# Mutating a minibinder against a Nocardia YbaB/EbfC protein

The target is a YbaB/EbfC DNA-binding family protein from Nocardia.

Target sequence: MSNPVMDEIEARARRALNRLRDLGDEMAKVRARESSEDGAVTVEVDGSGALRDLRFTSAVSRMSPGEFEQVVVSTAHRAAAEAMARMGALITEFNEESAAQT

Starting binder sequence: SLEELIEKFEESLPEEQKPLFRKMAAKVRKLYSAMEAYKKGESEEEFYEAGDEVLEMMDELEKDKDPSIIVVKVPFYILLIYVAKEYNN

Computed backbone of the complex, before any changes:
């Protein structure tokens, strides 16, 4: 019971879902890793900005609690900004590919 | 059922996206009803009209670069695949 209109609708819908799945897979692989200037603190986040890894060197022991907090927060903000930039680039590339398919 | 899927998808969407989804769902319902009549040997014209409306909406969605509507596109394509499965069943 094939029909050309139903076949076209199904094929386009499946292709669109496959492209969206591929975008989602690429977004799920996004990781951003940033270190403080002296390397004392390293932060890695995923594409949502969620913390994946946090590493310290012995240099942290010489920081006041306030200095430590500032370094961690600023390093994490830079990692999140990088992850967001990567996510935005993937979406832009996806949209440009969609336009090229016409 | 198609209506159960539509209800579940709409419930899961942000409020600002529900009007667009309802527009999409209306096209899918029209296609589904016309498909059922077509399979019984009834109006071919109504089926192709509903199909053209869906294809036109798909064309519009392919041109739309707004990333915020991706969440609505996924359920729309799933509903279309559901209808295609029902056609071939």
């Amino acid at each position: 019971m094939s029909n050309p209109v139903m076949d076209e609708i199904e094929a386009r819908a499946r292709r669109a879902l496959n492209r969206l799945r591929d975008l989602g897979d690429e977004m799920a692989k996004v990781r951003a890793r940033e270190s403080s200037e002296d390397g004392a603190v390293t932060v890695e986040v995923d594409g949502s900005g969620a913390l994946r890894d946090l590493r310290f060197t012995s240099a942290v022991s010489r920081m006041s609690p306030g200095e430590f907090e500032q370094v961690v927060v600023s390093t994490a903000h830079r990692a999140a900004a990088e992850a967001m930039a990567r996510m935005g680039a993937l979406i832009t590339e996806f949209n440009e590919e969609s336009a090229a398919q016409t | 059922s198609l209506e159960e899927l539509i209800e579940k998808f709409e419930e899961s969407l942000p409020e600002e996206q529900k009007p667009l989804f309802r527009k999409m769902a209306a096209k899918v319902r029209k296609l589904y009803s016309a498909m059922e009549a077509y399979k019984k040997g009834e109006s071919e014209e109504e089926f192709y009209e509903a199909g053209d409306e869906v294809l036109e909406m798909m064309d519009e969605l392919e041109k739309d670069k707004d990333p915020s509507i991706i969440v609505v596109k996924v359920p729309f394509y799933i509903l279309l695949i559901y209808v295609a499965k029902e056609y071939n069943n």

All structures and binding effects described here were computed, not measured.

## Design 1: L31M/E62V

L31M/E62V left computed binding about level with the template, the best design so far, which was still the starting binder. In binder helix 2, methionine took over leucine's contact with target M6. In helix 3, valine gave up the glutamate's salt bridge to target R12 and rested against target S98, suggesting that this bridge was dispensable. Neither mutation was kept.

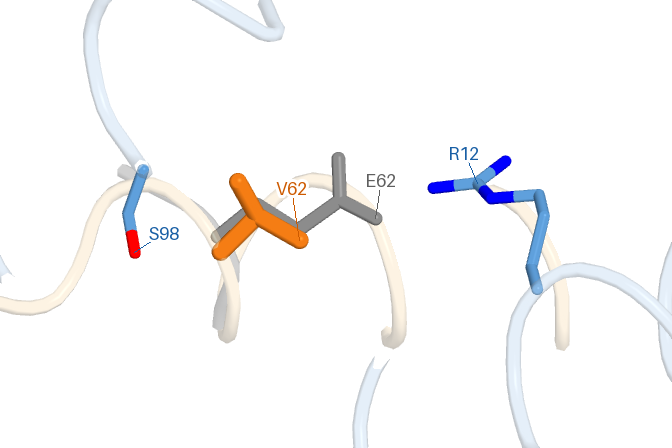
E62V near target R12 and S98, with the old side chain in gray, the new one in orange and target residues in blue. These views use one predicted model apiece and draw its polar contacts as dashes; the text goes by what most predictions agree on, which may be fewer bonds.

## Design 2: L80F/Y87D

With L80F/Y87D, the modelled interaction became much weaker, and the binder could not be placed reliably. In helix 4, L80 had lain against target I9 and A13, while Y87 had covered target S2, N3 and M6 and hydrogen-bonded to the M1 backbone. Phenylalanine may have crowded the first site, or a short, charged aspartate may have covered the second poorly.

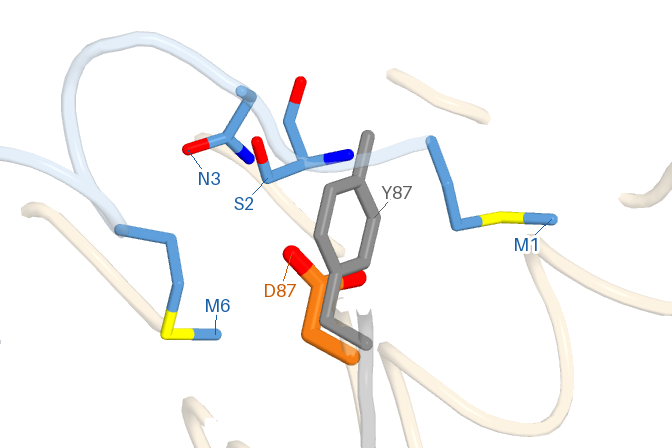
Y87D with target M1, S2, N3 and M6.

## Design 3: M58Q/K65T

M58Q/K65T made little difference to computed binding and was set aside. In helix 3, M58 had touched target R12 and A13. Glutamine touched R12 and I9 instead, and its amide hydrogen-bonded to the I9 backbone. In the following loop, threonine preserved K65's hydrogen bond to target N95, understandably, since that bond came from the binder's backbone.

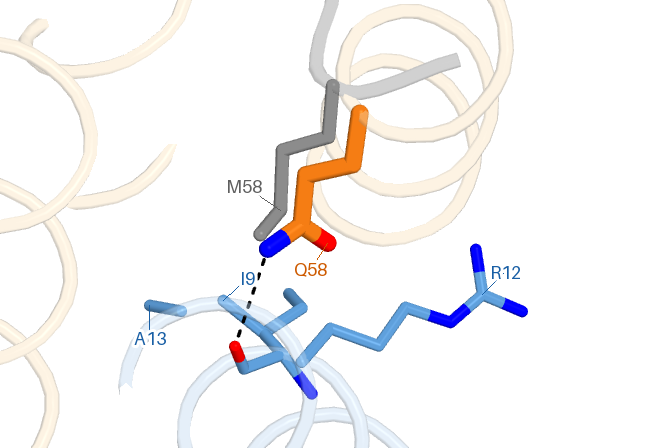
M58Q with target I9, R12 and A13.

## Design 4: F47M/L55F/M58D

Computed binding held steady with F47M/L55F/M58D, all in helix 3, so the template stayed. Methionine at 47 kept target M6 and exchanged N3 for V5, while phenylalanine at 55 covered target E8, I9 and R12 as leucine had. D58 formed a salt bridge with R12, but binder E62 lost its own, so the arginine may simply have changed partners.

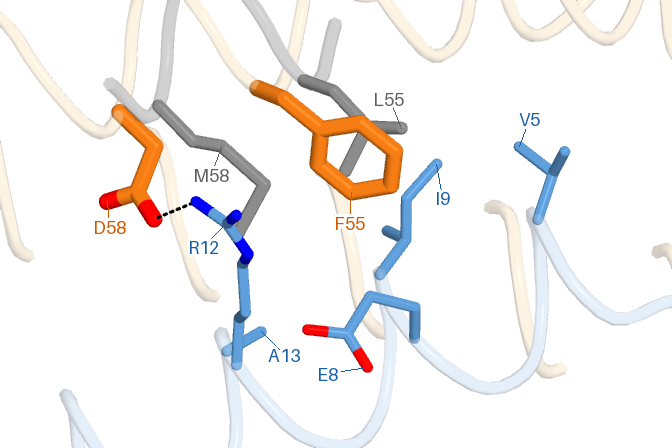
L55F and M58D with target V5, E8, I9, R12 and A13.

## Design 5: M58Q/K65Y/I70D

The modelled interaction was about as strong with M58Q/K65Y/I70D as without. Q58 again bonded to the backbone of target I9. Tyrosine at 65 kept the backbone bond to target N95 and laid its ring against hydrophobic L23, I91 and F94. In helix 4, however, aspartate only grazed target L20, which I70 had pressed against. A gain and a loss may have cancelled, and nothing was carried forward.

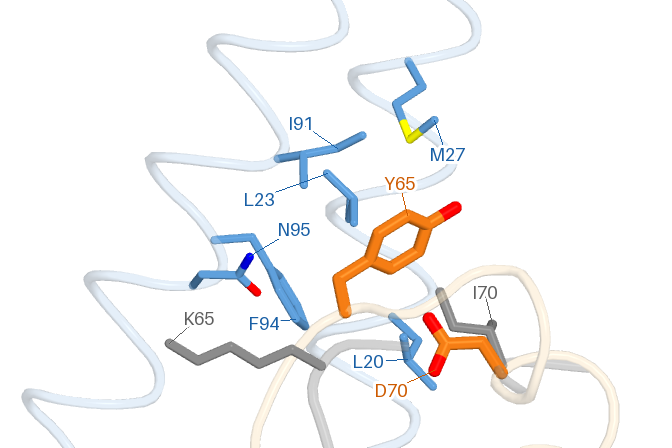
K65Y and I70D with target L20, L23, M27, I91, F94 and N95, the old binder overlaid on the new pose.

## Design 6: I70M/Y77K

Computed binding fell sharply with I70M/Y77K, leaving no dependable model of the complex. Both positions lay in helix 4, where I70 had touched target L20 and Y77 had spanned A13, A16, L17 and L20. Design 5 had tolerated even aspartate at 70, so suspicion fell on Y77K, which replaced a broad ring with a flexible, charged chain over a hydrophobic patch.

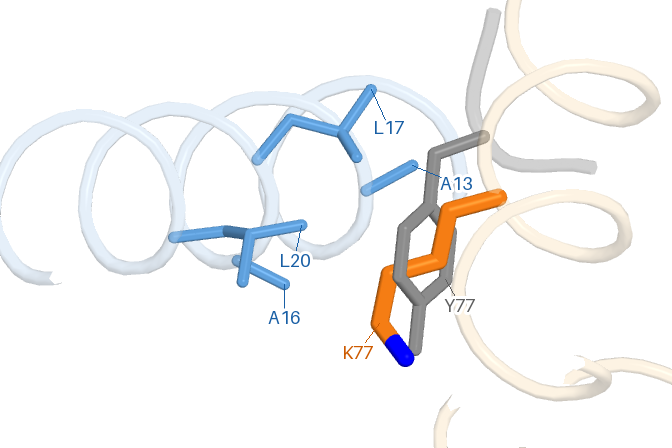
Y77K with target A13, A16, L17 and L20.

## Design 7: L31I/V83I/A84P

L31I/V83I/A84P weakened the modelled interaction. I31 still met target M6, I83 reached it more fully than valine had, and P84 added it to alanine's contact with target E10. Elsewhere, binder Y87 lost target M1 and S2, and binder V74 lost L17. Proline lacks the backbone NH needed for helical hydrogen bonding, so it may have distorted helix 4, although it was not tested alone.

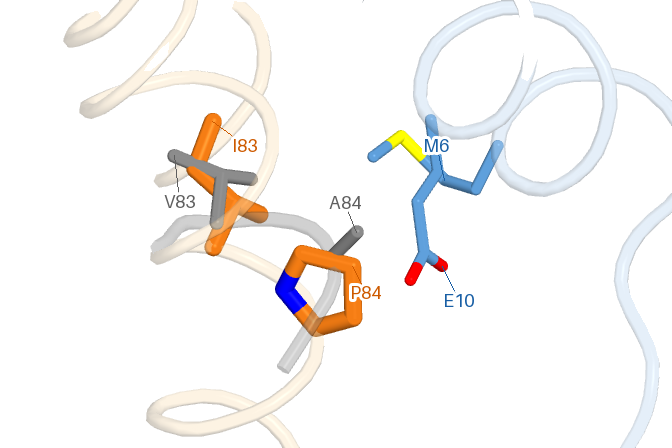
A84P and V83I with target M6 and E10.

## Design 8: K39P/Y87F

K39P/Y87F moved computed binding neither up nor down appreciably and was not adopted. Position 39, in helix 2, had no lasting target contact as either residue. Phenylalanine at 87 lost tyrosine's hydrogen bond to target M1 and its contact with S2, but stayed against N3 and M6. The hydroxyl therefore appeared unnecessary.

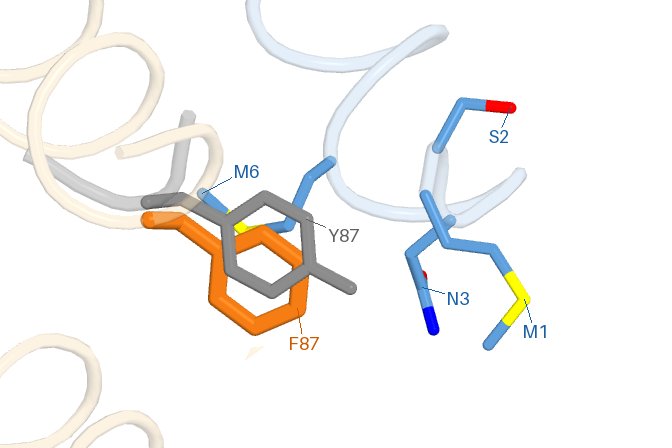
Y87F with target M1, S2, N3 and M6.

## Design 9: E62M/Y87W

With E62M/Y87W, the modelled interaction stayed much the same, as did the template. Methionine at 62, like valine earlier, traded the salt bridge to target R12 for contact with S98. Tryptophan, whose ring carries a hydrogen-bond donor, kept the bond to the target's M1 backbone and lay against M1, N3 and M6. The larger ring fitted without evident benefit.

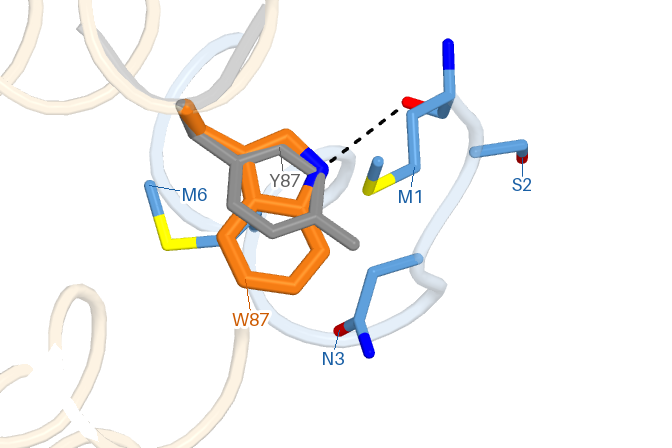
Y87W with target M1, S2, N3 and M6.

## Design 10: Y38F/L80D

Y38F/L80D left computed binding essentially unchanged and was dropped. Without its hydroxyl, residue 38 in helix 2 could no longer hydrogen-bond to target N3. Aspartate at 80 kept target I9 but lost A13. A charge beside these nonpolar residues would ordinarily be costly, and the contacts did not explain why it was tolerated.

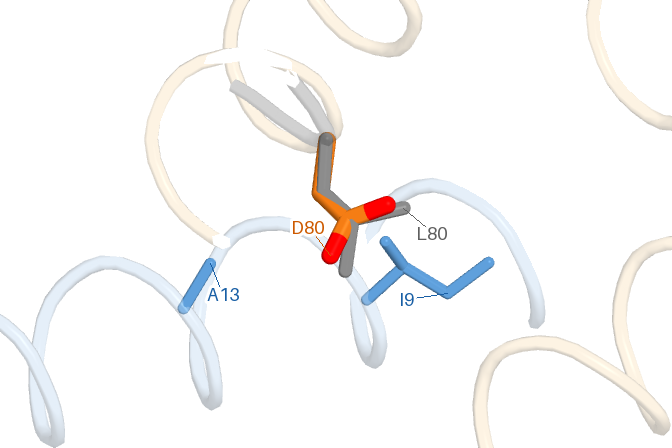
L80D with target I9 and A13.

## Design 11: K39E/I81F/A84M

The modelled interaction weakened greatly with K39E/I81F/A84M, and the binding position became uncertain. K39 had made no stable target contact, but in helix 4, I81 had sat against target A13 and R14, and A84 against E10. Enlarging both at once may have held the binder's helix away from the target's, though neither could be blamed individually.

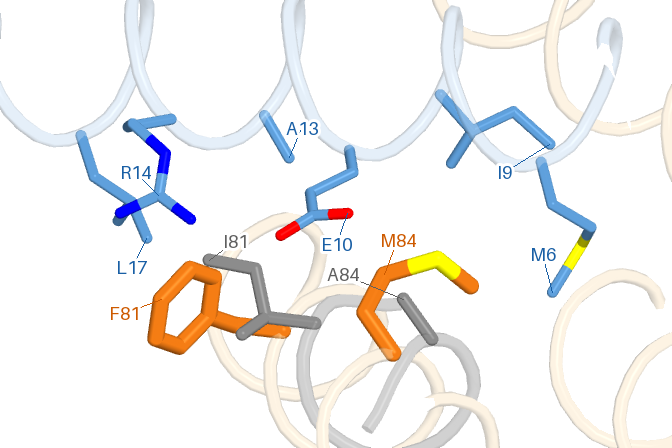
I81F and A84M with target M6, I9, E10, A13, R14 and L17.

## Design 12: Y38M/A84K

Y38M/A84K gave about the same computed binding as the template and did not replace it. Methionine at 38 lost the hydrogen bond to target N3. Lysine at 84 touched target M6 and E10 and formed salt bridges with acidic D7 and E10. Position 84 could thus hold a long side chain, which made I81F the likelier problem in design 11.

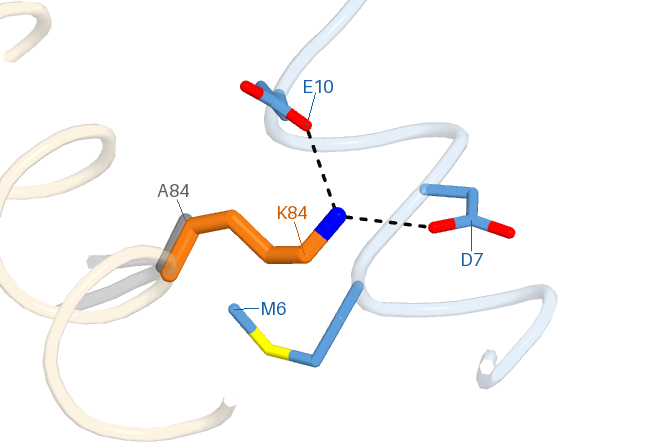
A84K with target M6, D7 and E10.

## Design 13: L55D/Y87R

Computed binding hardly shifted with L55D/Y87R, and neither mutation was retained. Aspartate at 55 exchanged leucine's contacts with target E8, I9 and R12 for a salt bridge to R12. Arginine at 87 let go of target M1, S2 and N3, but kept M6 and paired with D7 and E10. These complementary charges may only have made up for the lost contacts.

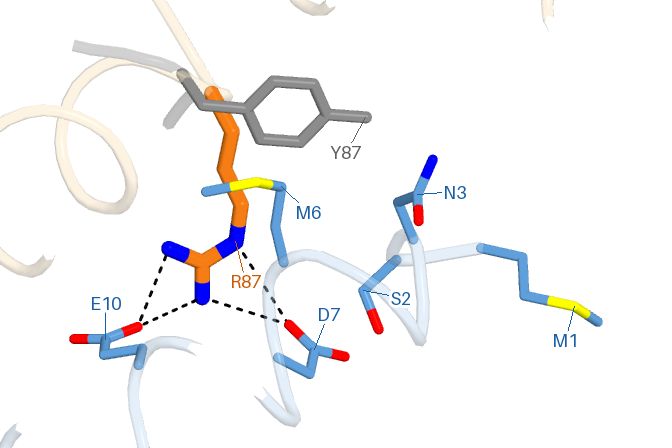
Y87R with target M1, S2, N3, M6, D7 and E10.

## Design 14: V54Y/Y77L

V54Y/Y77L sent computed binding far down, with no trustworthy placement of the binder. V54, in helix 3, had rested against target I9, where tyrosine may have been too bulky. Leucine kept position 77 hydrophobic but perhaps could not match tyrosine's reach from target A13 to L20. Either mutation could have been responsible.

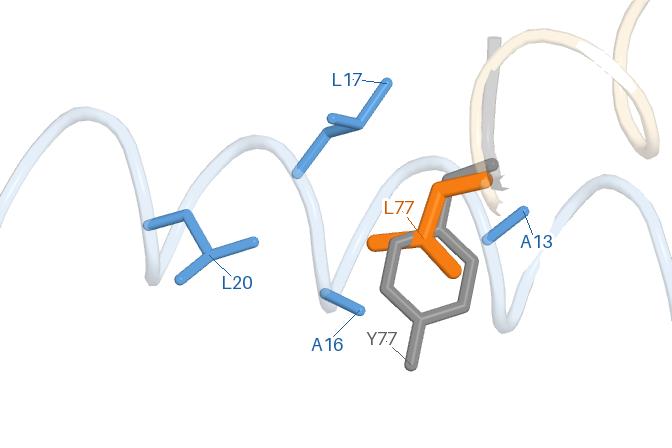
Y77L with target A13, A16, L17 and L20.

## Design 15: M58I/N88H

M58I/N88H strengthened the modelled interaction and became the new template. Isoleucine kept methionine's contact with target R12 but lost A13. Near the end of helix 4, histidine only brushed target D7 and E10, much as asparagine had brushed M1 and E10.

These local contacts did not explain the gain. Elsewhere, binder L31 reached target I9, and binder E62 gave up R12 while forming a backbone-to-backbone hydrogen bond with target A99. The binder may have settled slightly differently, but neither mutation could be credited alone.

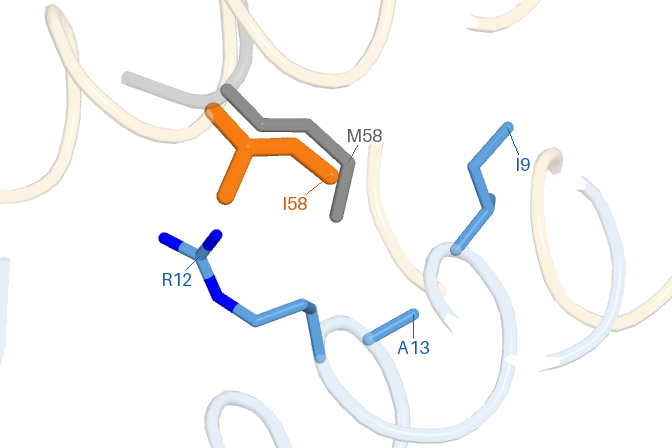
M58I with target I9, R12 and A13.

## Design 16: L31W/Y77W/Y87Q

Against the new template, L31W/Y77W/Y87Q made the modelled interaction far weaker and yielded no reliable complex. L31 had touched target M6 and I9, Y77 the patch from A13 to L20, and Y87 both N3 and M6. Either tryptophan might have been too large, and glutamine removed a ring. Lysine, leucine and tryptophan at 77 had now each accompanied a steep loss, hinting at a need for tyrosine's particular shape.

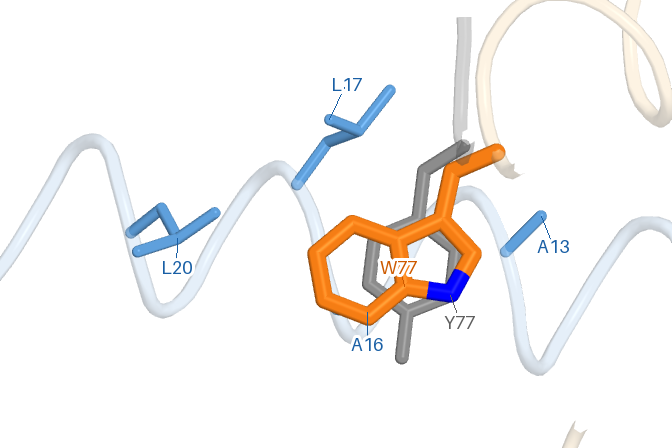
Y77W with target A13, A16, L17 and L20.

## Design 17: K63Q/V74R/Y87F

Computed binding went up with K63Q/V74R/Y87F, which became the template in turn. In helix 3, glutamine added a hydrogen bond to lysine's contact with target T102. In helix 4, arginine at 74 merely skimmed target L17 and L20, as valine had, while F87 extended tyrosine's coverage of N3 and M6 to M1 and S2.

Binder Y38 and Y48 regained hydrogen bonds to target N3, H88 bonded to the M1 backbone, and binder K85 no longer sat near the like charge of target R14. A better hold on both ends of the target chain may explain the gain. Y87F had brought no gain in design 8, so any benefit from it probably depended on the accompanying mutations.

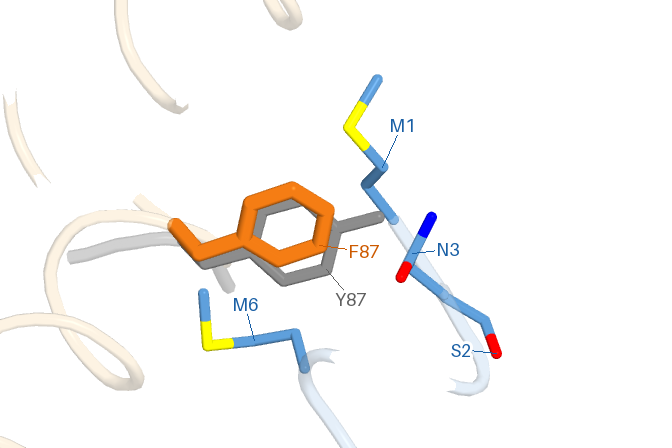
Y87F with target M1, S2, N3 and M6.

## Design 18: L31F/V83P

L31F/V83P lowered computed binding and was discarded. Phenylalanine at 31 added target I9 to leucine's contact with M6, and proline at 83, like valine, scarcely reached M6. Nearby, binder F87 lost target M1. As in design 7, a proline in helix 4 coincided with a looser hold on the target's N-terminus, though both designs also changed L31.

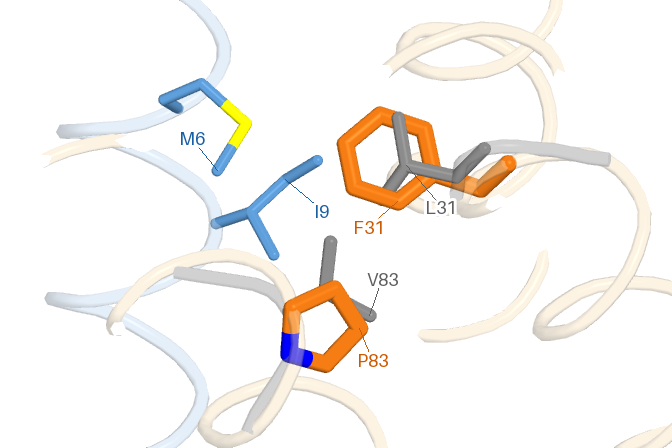
L31F and V83P with target M6 and I9.

## Design 19: Y48D/I70V

Y48D/I70V left the modelled interaction about where it was, and the template stood. In helix 3, aspartate reproduced tyrosine's hydrogen bond to target N3 and its contact with V5. Binder E44 gained a bond to N3 as Y38 lost one, suggesting interchangeable polar partners. Position 70 had only glancing contacts around target L20, I91 and N95 before and after.

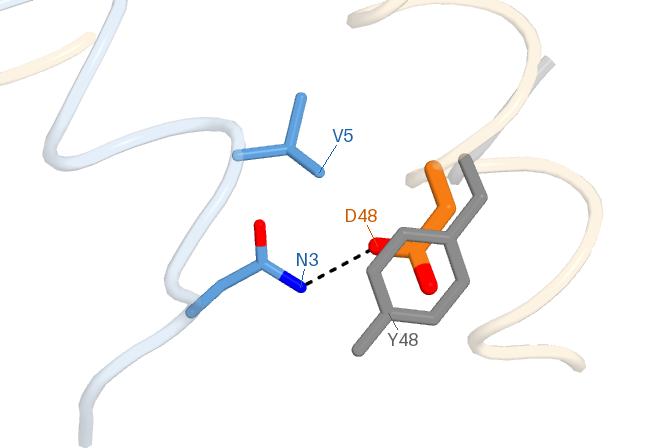
Y48D with target N3 and V5.

## The final design

The best binder was design 17, carrying M58I/K63Q/V74R/Y87F/N88H. Its computed binding was far stronger than that of the starting binder, and its interface was predicted with confidence.

Final binder sequence: SLEELIEKFEESLPEEQKPLFRKMAAKVRKLYSAMEAYKKGESEEEFYEAGDEVLEMIDELEQDKDPSIIVVKRPFYILLIYVAKEFHN

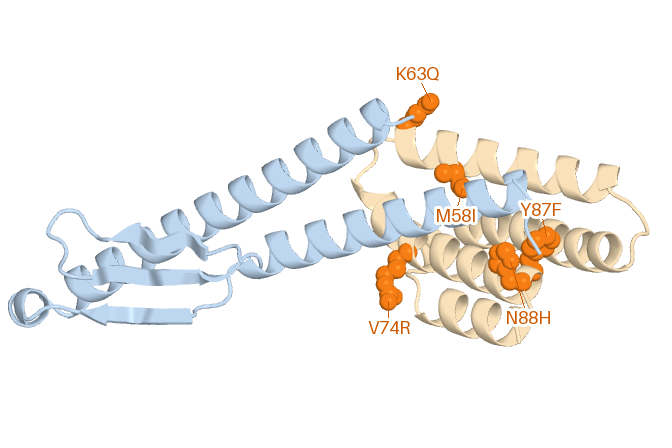
The whole final complex, with the target in pale blue, the binder in pale orange and side chains that differ from the start as orange spheres.

## What this target wants from a binder

The predictions favor close, mostly hydrophobic coverage of the target's N-terminal helix: binder L31 and F47 against M6, V54 and L55 against I9, I58 against R12, I81 against A13 and R14, and especially Y77 across A13, A16 and L17. At binder position 87, they favor phenylalanine over target M1 to M6, with tyrosine, tryptophan and arginine also tolerated.

Around this core, they favor polar side chains: Y38 and Y48 toward target N3, H88 toward the M1 backbone, D59 toward R12 and Q63 toward T102. The backbone of binder residues 62 and 65 holds target A99 and N95. New salt bridges to target D7, E10 or R12 came with no net predicted gain.

The predictions argue against replacing Y77, putting proline at 83 or 84, placing large rings at 31, 54, 80 or 81, and using aspartate or glutamine at 87. Each warning comes from mutations made in combination, and the one about Y77 has the most consistent support.